Designing a minibinder against a Chitinophagaceae four helix bundle protein

An arginine near the end of the target chain marks this site, reaching out to the binder's backbone from beside a patch of leucine, isoleucine and alanine. The target is a four helix bundle protein from Chitinophagaceae, and its partner is a 75-residue minibinder. All structures and binding effects here are computed, not measured, and may be mistaken.

Target sequence: MENKYVDLEQRTERFSLAIRDFCVKIKKDTINLEYIKQVVRSAGSVGANYIEANDGLGNKDKKMKIRISKKEAKESAYWLRHVLVYEKVDLEKIKLELISEAQQLVLIFAAILRKLDD

Starting binder: QLKKDVDLDNLEEAKEYIAEAFIEHEDEIARVLDLDPDDDEASDKIAELIAKVEHAENENEVQTYLDILRAYLGL

The two are predicted to dock like this:
Amino acid sequence: MENKYVDLEQRTERFSLAIRDFCVKIKKDTINLEYIKQVVRSAGSVGANYIEANDGLGNKDKKMKIRISKKEAKESAYWLRHVLVYEKVDLEKIKLELISEAQQLVLIFAAILRKLDD
Amino acid sequence: QLKKDVDLDNLEEAKEYIAEAFIEHEDEIARVLDLDPDDDEASDKIAELIAKVEHAENENEVQTYLDILRAYLGL
């Protein structure tokens, strides 16, 4: 089913919820639990900092929050590469799609930062 | 001004809309990128963005370039 356009706040929330749903599906061993904690935190931080950026009053404060959102999106891709899916093809596909989405969010935040430097 | 409700259900129509908007706002985008709009580097960069839009494979990738376009325009 194709997604309709969603604004960036909604898109970052969708990303965090998709990470949560992915993490629900993967095996919970002691190693994976550590990676899950990291990626759930970083994925949630992407949207949380972006929401704060949209509430900021000054260009400097907005830039700082967007930099954090970008960093957390990069970190989300990093932790996703560590999560073990034990060769389950469906989970590997979802993991790769989430990594791609994290990378796309990085591109969008970079463009926003570029405009704010204008 | 760009519409928030661009119909992403028709990917080819959405790609065309986004590509045309990159062209329409070429000078402003070039300045955001710190490029001289009259320089070949600026037109090459805009062409690169348009190519990425045209090669997008799904709605999510098309939406990425819409969001980038909106970001460059401060929307």
């Amino acid at each position: 089913m194709e997604n309709k356009y969603v604004d960036l706040e909604q898109r970052t929330e969708r990303f965090s919820l998709a990470i949560r749903d992915f993490c629900v599906k993967i095996k919970k061993d002691t190693i994976n639990l550590e990676y899950i904690k990291q990626v759930v935190r970083s994925a949630g931080s992407v949207g949380a900092n972006y929401i704060e950026a949209n509430d900021g009053l000054g260009n400097k404060d907005k830039k700082m929050k967007i930099r954090i959102s970008k960093k957390e999106a990069k970190e989300s891709a990093y932790w996703l590469r560590h999560v073990l899916v034990y060769e389950k093809v469906d989970l590997e596909k979802i993991k790769l799609e989430l990594i791609s989405e994290a990378q796309q969010l990085v591109l969008i935040f970079a463009a926003i930062l570029r405009k704010l430097d204008d | 001004q760009l519409k928030k409700d661009v119909d992403l259900d028709n990917l080819e129509e959405a790609k065309e809309y986004i590509a045309e908007a990159f062209i329409e706002h070429e000078d402003e985008i070039a300045r955001v990128l710190d490029l001289d709009p009259d320089d070949d580097e600026a037109s090459d960069k805009i062409a690169e963005l348009i190519a990425k839009v045209e090669h997008a494979e799904n709605e999510n990738e098309v939406q990425t370039y819409l969001d980038i376009l909106r970001a460059y325009l401060g929307l």

At the start, the binder's third helix lies across target L107, I108, A111 and I112, while its first helix meets target R114 and K115. Each trial changes the template, meaning the best binder so far.

Binder D67, in the third helix, forms a salt bridge with target R11, hydrogen-bonds to target Y5 and rests against target I108. What does D67->I do to predicted affinity? It rises. Isoleucine keeps only the I108 contact, and binder N60 and Q63 lose some contacts too. A nonpolar side chain beside I108 seems to be worth more than these interactions. This variant becomes the template.

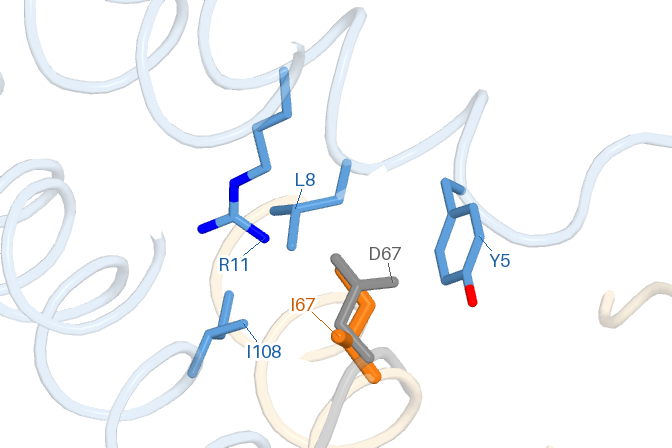
D67->I beside target Y5, L8, R11 and I108, with the old side chain gray, the new one orange and target residues blue. Throughout, dashed lines are the polar contacts of just the one model drawn; the text counts only contacts that most of the models share.

Binder I67 lies against target I108, and the binder's last residue, L75, grazes target K4. Would I67->L with L75->E bind more weakly than the template, or more strongly? More strongly, the prediction says. Both positions keep their contacts, and binder R70 gains a salt bridge with target D7. Leucine may fit better, or glutamate may suit the nearby lysine, but the trial cannot separate them. Both changes carry forward.

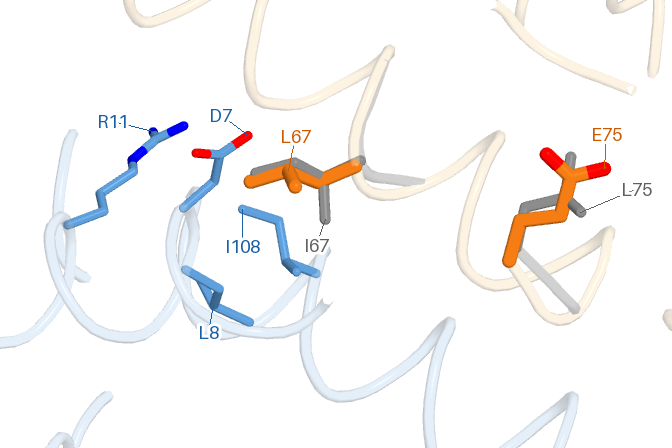
I67->L and L75->E, with target D7, L8, R11 and I108.

Binder H55, in the second helix, and E59, in the third, have no lasting contact with the target. How do H55->K and E59->K alter recognition? Predicted recognition is about the same. Neither lysine engages the target, which probably explains why the added positive charge matters so little. The template stays.

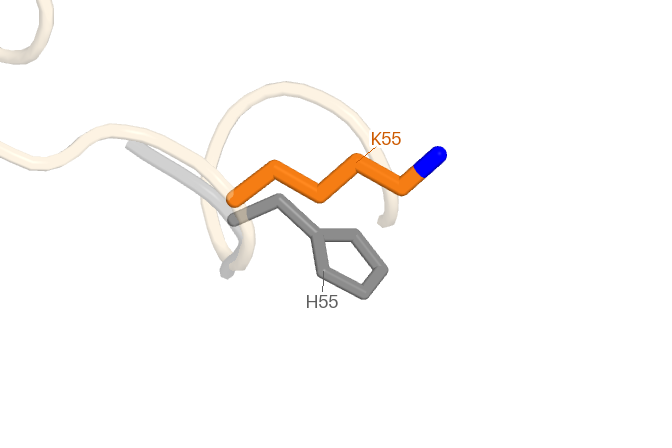
H55->K, with no target residue near enough to draw.

Binder loop residue D34 brushes target R114, while A71 of the third helix sits against target A111 and I112. Does D34->G with A71->V enhance binding? No, it reduces predicted binding. Glycine loses touch with the target. Valine and the backbone of binder Y72 now reach target K115, but binder V32 and L67 lose their packing against target R114 and I108 respectively, and the R70 salt bridge opens. The bulkier valine may wedge the surfaces apart, though it is not tested alone. Neither change is kept.

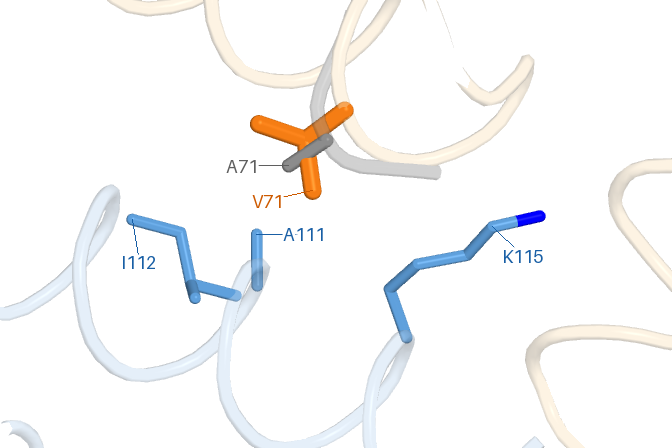
A71->V beside target A111, I112 and K115.

Binder L33, in the first helix, hydrogen-bonds through its backbone to target R114, and binder A71 faces target A111 and I112. If we introduce L33->K and A71->S, does binding go down? Yes, predicted binding drops sharply. The new residues keep those contacts, but binder V32 loses its backbone bond to R114 and binder R70 its salt bridge. Lysine may be repelled by the arginine, and serine's hydroxyl may sit poorly on a nonpolar surface. The template is unchanged.

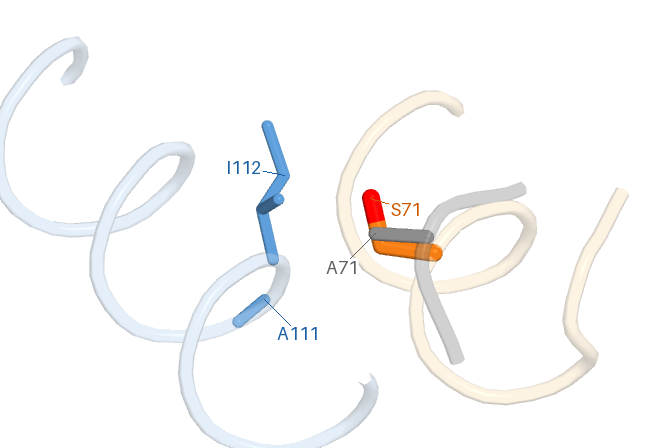
A71->S beside target A111 and I112.

In the binder's first helix, E28 skims target K115, while V32 nestles against target R114 and K115 and bonds to R114 through its backbone. Does E28->Q with V32->A retain less affinity than the template? Yes, it is predicted to retain far less. Glutamine makes no stable contact, and alanine only just reaches R114. Alanine is probably too small to cover the hydrocarbon stems of these basic residues, and losing a negative charge nearby may add to the cost. Both changes are dropped.

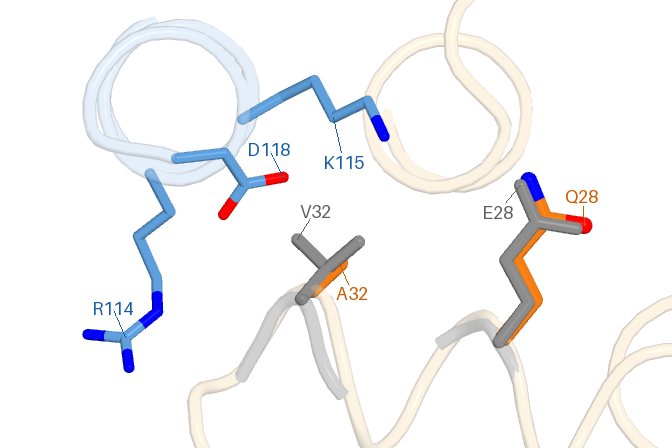
V32->A and E28->Q, with target R114, K115 and D118.

The binder's own K4, in a loop, has no regular partner on the target, whereas binder E75 lightly touches target K4. What happens to predicted affinity with K4->V and E75->K? It falls. Neither new residue holds on to the target, and the binder shifts position. Binder N60 trades its bond to target R11 for one to Q104, binder L67 meets target V6, and the R70 salt bridge is lost. Reversing the charge near a target lysine is a plausible cause. The template stands.

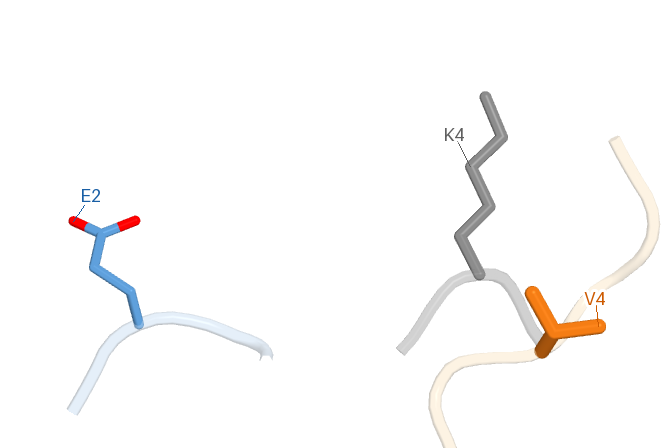
Binder K4->V, with target E2.

Binder V32 leans on target R114 and K115, and binder D34 lies at the edge of R114. Would V32->E with D34->W bind more weakly or more strongly? Much more weakly, by prediction. Glutamate keeps the backbone bond and gains a salt bridge with K115, but no longer lies against R114. Tryptophan makes only glancing contact, and binder R70 loses its salt bridge. The new charge pair may be a poor substitute for valine's nonpolar fit, although the bulky tryptophan could also hurt. Neither is kept.

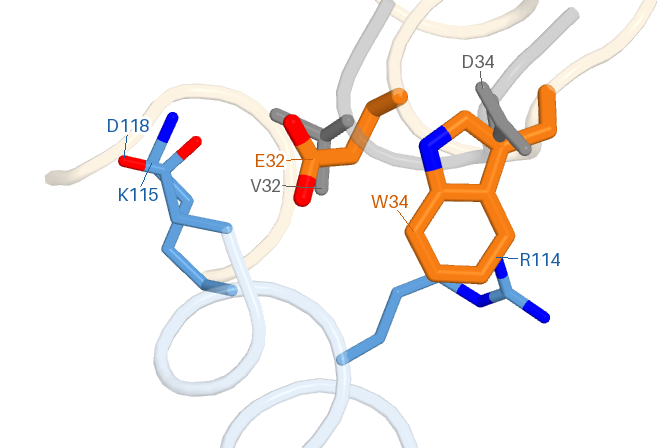
V32->E and D34->W, with target R114, K115 and D118.

Binder L33 meets target R114 through a backbone hydrogen bond. How does L33->H alter recognition? Modelled recognition worsens. Histidine rests against R114, but the backbones of binder residues 32 and 33 both let go of that arginine. New links from binder E28 and Y72 to target K115 do not make up the difference. Leucine may help hold this stretch of backbone in place, and it stays in the template.

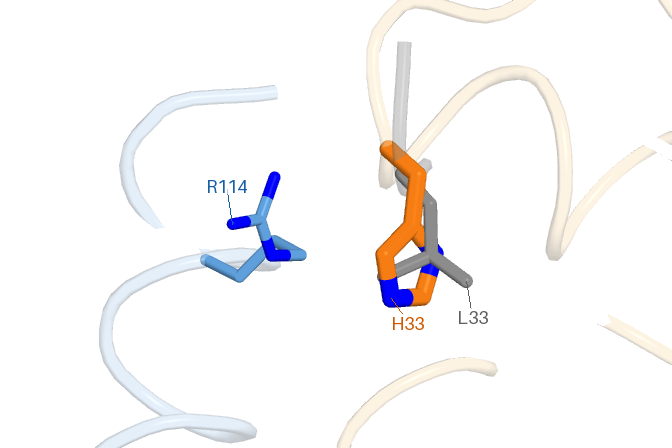
L33->H beside target R114.

Binder I23, in the first helix, makes no sustained target contact, and binder D34 grazes target R114. Does I23->S with D34->G enhance binding? Yes, predicted binding improves. Serine stays off the target and glycine still only grazes R114, so the contacts do not explain the gain. Both changes enter the template. Because glycine is acceptable here, A71->V looks the likelier cause of the earlier loss when paired with it.

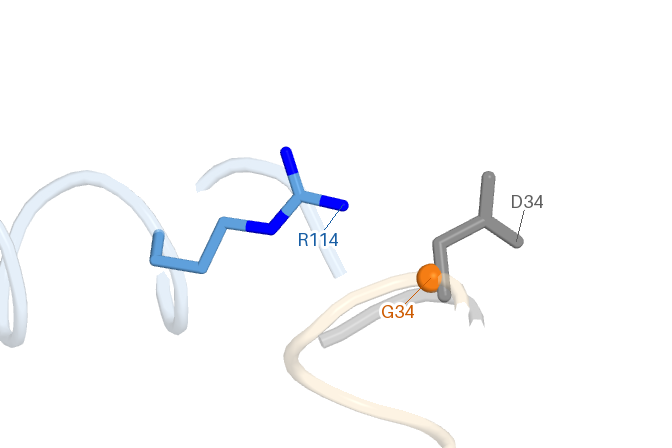
D34->G beside target R114.

Binder I68, in the third helix, fits against target L107, I108 and A111. If we introduce I68->L, does binding go down? Yes, computed binding drops steeply. Leucine keeps L107 and I108 but misses A111, and binder V32 loses its backbone bond to target R114. The two side chains have the same size and similar hydrophobicity, so isoleucine's branch close to the backbone probably supplies the fit. The template keeps I68.

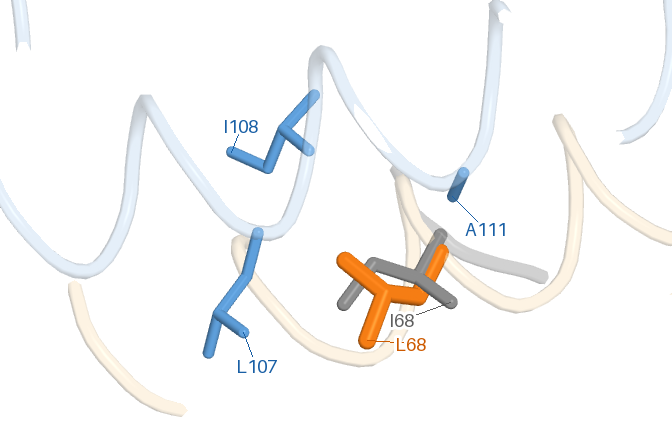
I68->L among target L107, I108 and A111.

Binder V32 sits against target R114 and K115, and Q63 of the third helix hydrogen-bonds to target R11. Does V32->H with Q63->E retain less affinity? Yes, predicted affinity is far lower. Histidine gains a hydrogen bond to target D118 and keeps the backbone bond to R114, but stops packing against it. Glutamate touches target V6 and forms salt bridges with target R11 and R14, while binder R70 loses its own. As with the other replacements of V32, lost packing on R114 is a likely cost, though Q63->E may contribute. Both are set aside.

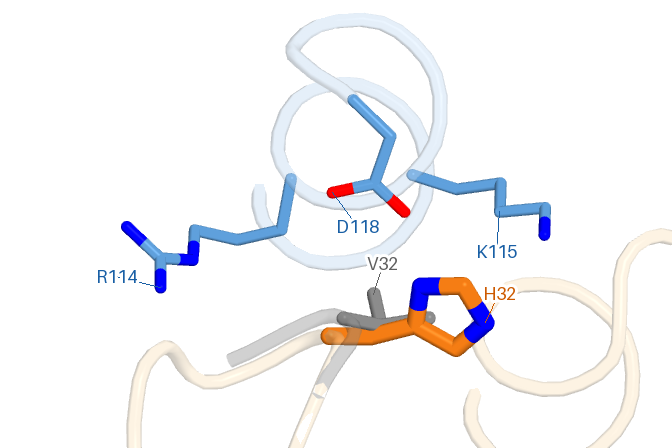
V32->H beside target R114, K115 and D118.

Binder R70, in the third helix, pairs with target D7, and binder E75 brushes target K4. How does predicted affinity respond to R70->H and E75->K? It falls. Histidine gives up the salt bridge and only skims target V6, and lysine makes no lasting contact. Binder L8, Q63 and L67 pick up contacts around target Y5 and V6, but these apparently fail to offset the poorer match of charges. The template stays.

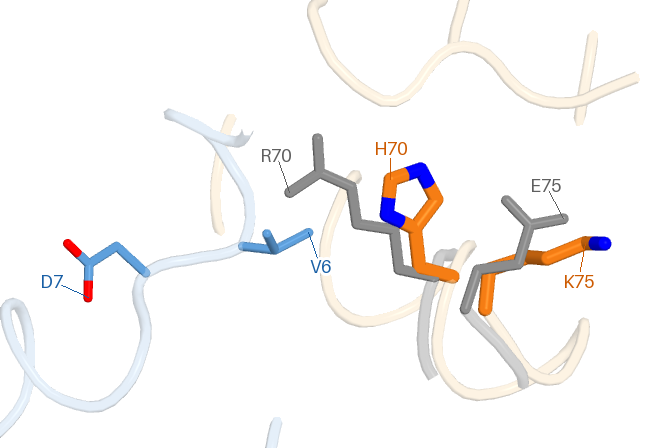
R70->H and E75->K, with target V6 and D7.

Binder L67 rests on target I108. Would L67->Q bind more weakly or more strongly? The expected binding is weaker. Glutamine still meets I108, touches target Y5, and hydrogen-bonds to target R11 and the V6 backbone. Binder Q63 switches its bond from R11 to V6, and the R70 salt bridge opens. Together with the starting aspartate, this suggests that the position prefers a nonpolar side chain even when a polar one finds partners. Leucine is retained.

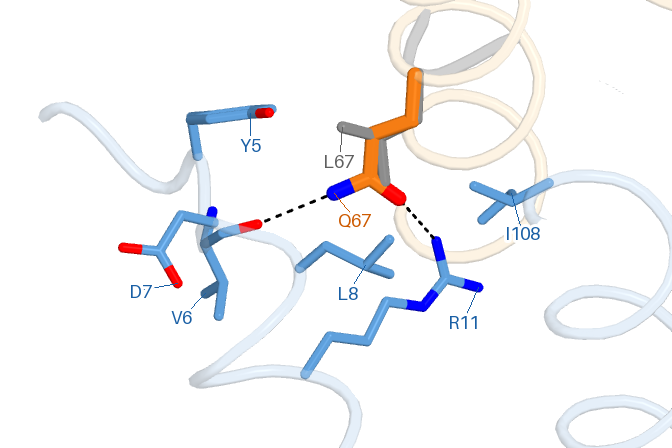
L67->Q among target Y5, V6, D7, L8, R11 and I108.

In the binder's third helix, N60 hydrogen-bonds to target E101 and, through its backbone, to target R11, while Y65 just reaches target L107. How do N60->F and Y65->I alter recognition? Predicted recognition worsens greatly. Phenylalanine keeps the backbone bond and lies against target R14 but cannot hydrogen-bond to E101, and isoleucine loses touch with the target. The R70 salt bridge goes, although binder Y72 gains a backbone bond to target K115. A large nonpolar ring may be ill suited to this charged corner, or losing the tyrosine may matter. Neither change is kept.

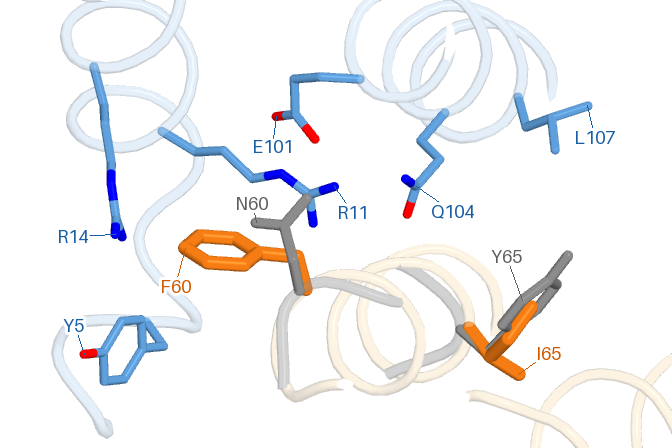
N60->F and Y65->I, with target R11, R14, E101, Q104 and L107.

Binder S43, in the second helix, has no settled target contact, and Y72 of the third helix covers target A111. Does S43->G with Y72->I enhance binding? No, predicted binding is reduced. Glycine stays off the target, isoleucine only brushes target A111 and K115, and binder V32 loses its backbone bond to target R114. Isoleucine may lack the ring's reach, and glycine may loosen its helix. Both changes are left out.

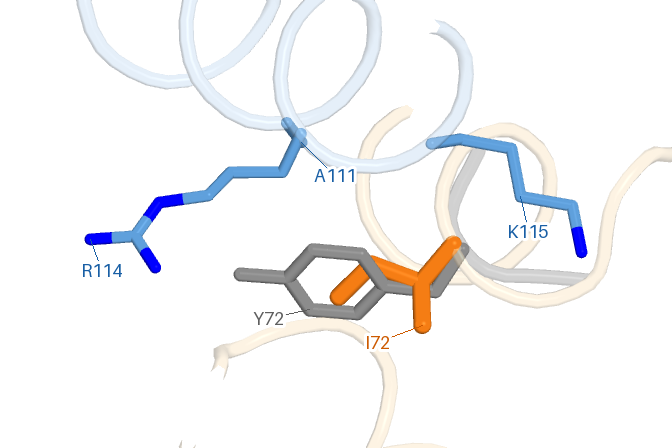
Y72->I beside target A111, R114 and K115.

The best design overall carries I23->S, D34->G, D67->L and L75->E. It is predicted to bind far better than the start, and its interface is modelled with confidence.

Final binder: QLKKDVDLDNLEEAKEYIAEAFSEHEDEIARVLGLDPDDDEASDKIAELIAKVEHAENENEVQTYLLILRAYLGE

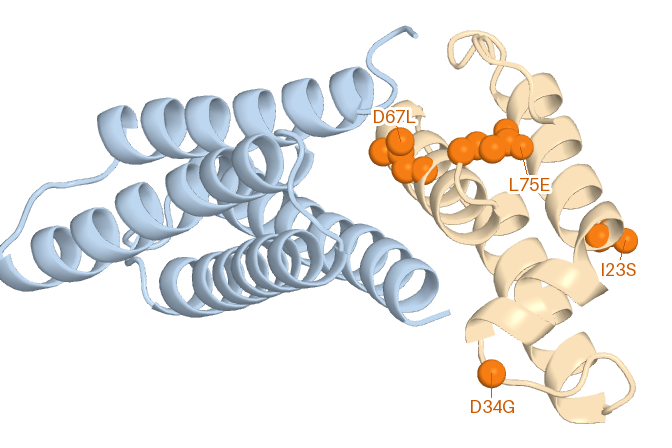
The final complex, with the target pale blue, the binder pale orange and side chains that differ from the start as orange spheres.

The predictions favor a closely fitted nonpolar face on the binder's third helix, laid over target L107, I108, A111 and I112. The clearest evidence supports a hydrophobic residue, leucine or isoleucine, at binder position 67, and isoleucine rather than leucine at 68. Paired changes also point to a small alanine at 71 and tyrosine at 72. On the first helix, binder V32 and L33 are favored, with both backbones bonded to target R114 and the valine lying against R114 and K115.

Around this core, the favored design has polar partners: binder N60 for target E101, binder Q63 and the unvaried T64 for target R11, and binder R70 for target D7. Glutamate appears preferable to lysine at binder position 75, near target K4. The predictions advise against polar residues at 67, larger or polar ones at 71, and small, polar or charged substitutes for V32 or L33 of the kinds tried. Above all, they discourage adding hydrogen bonds or salt bridges at the expense of the nonpolar fit.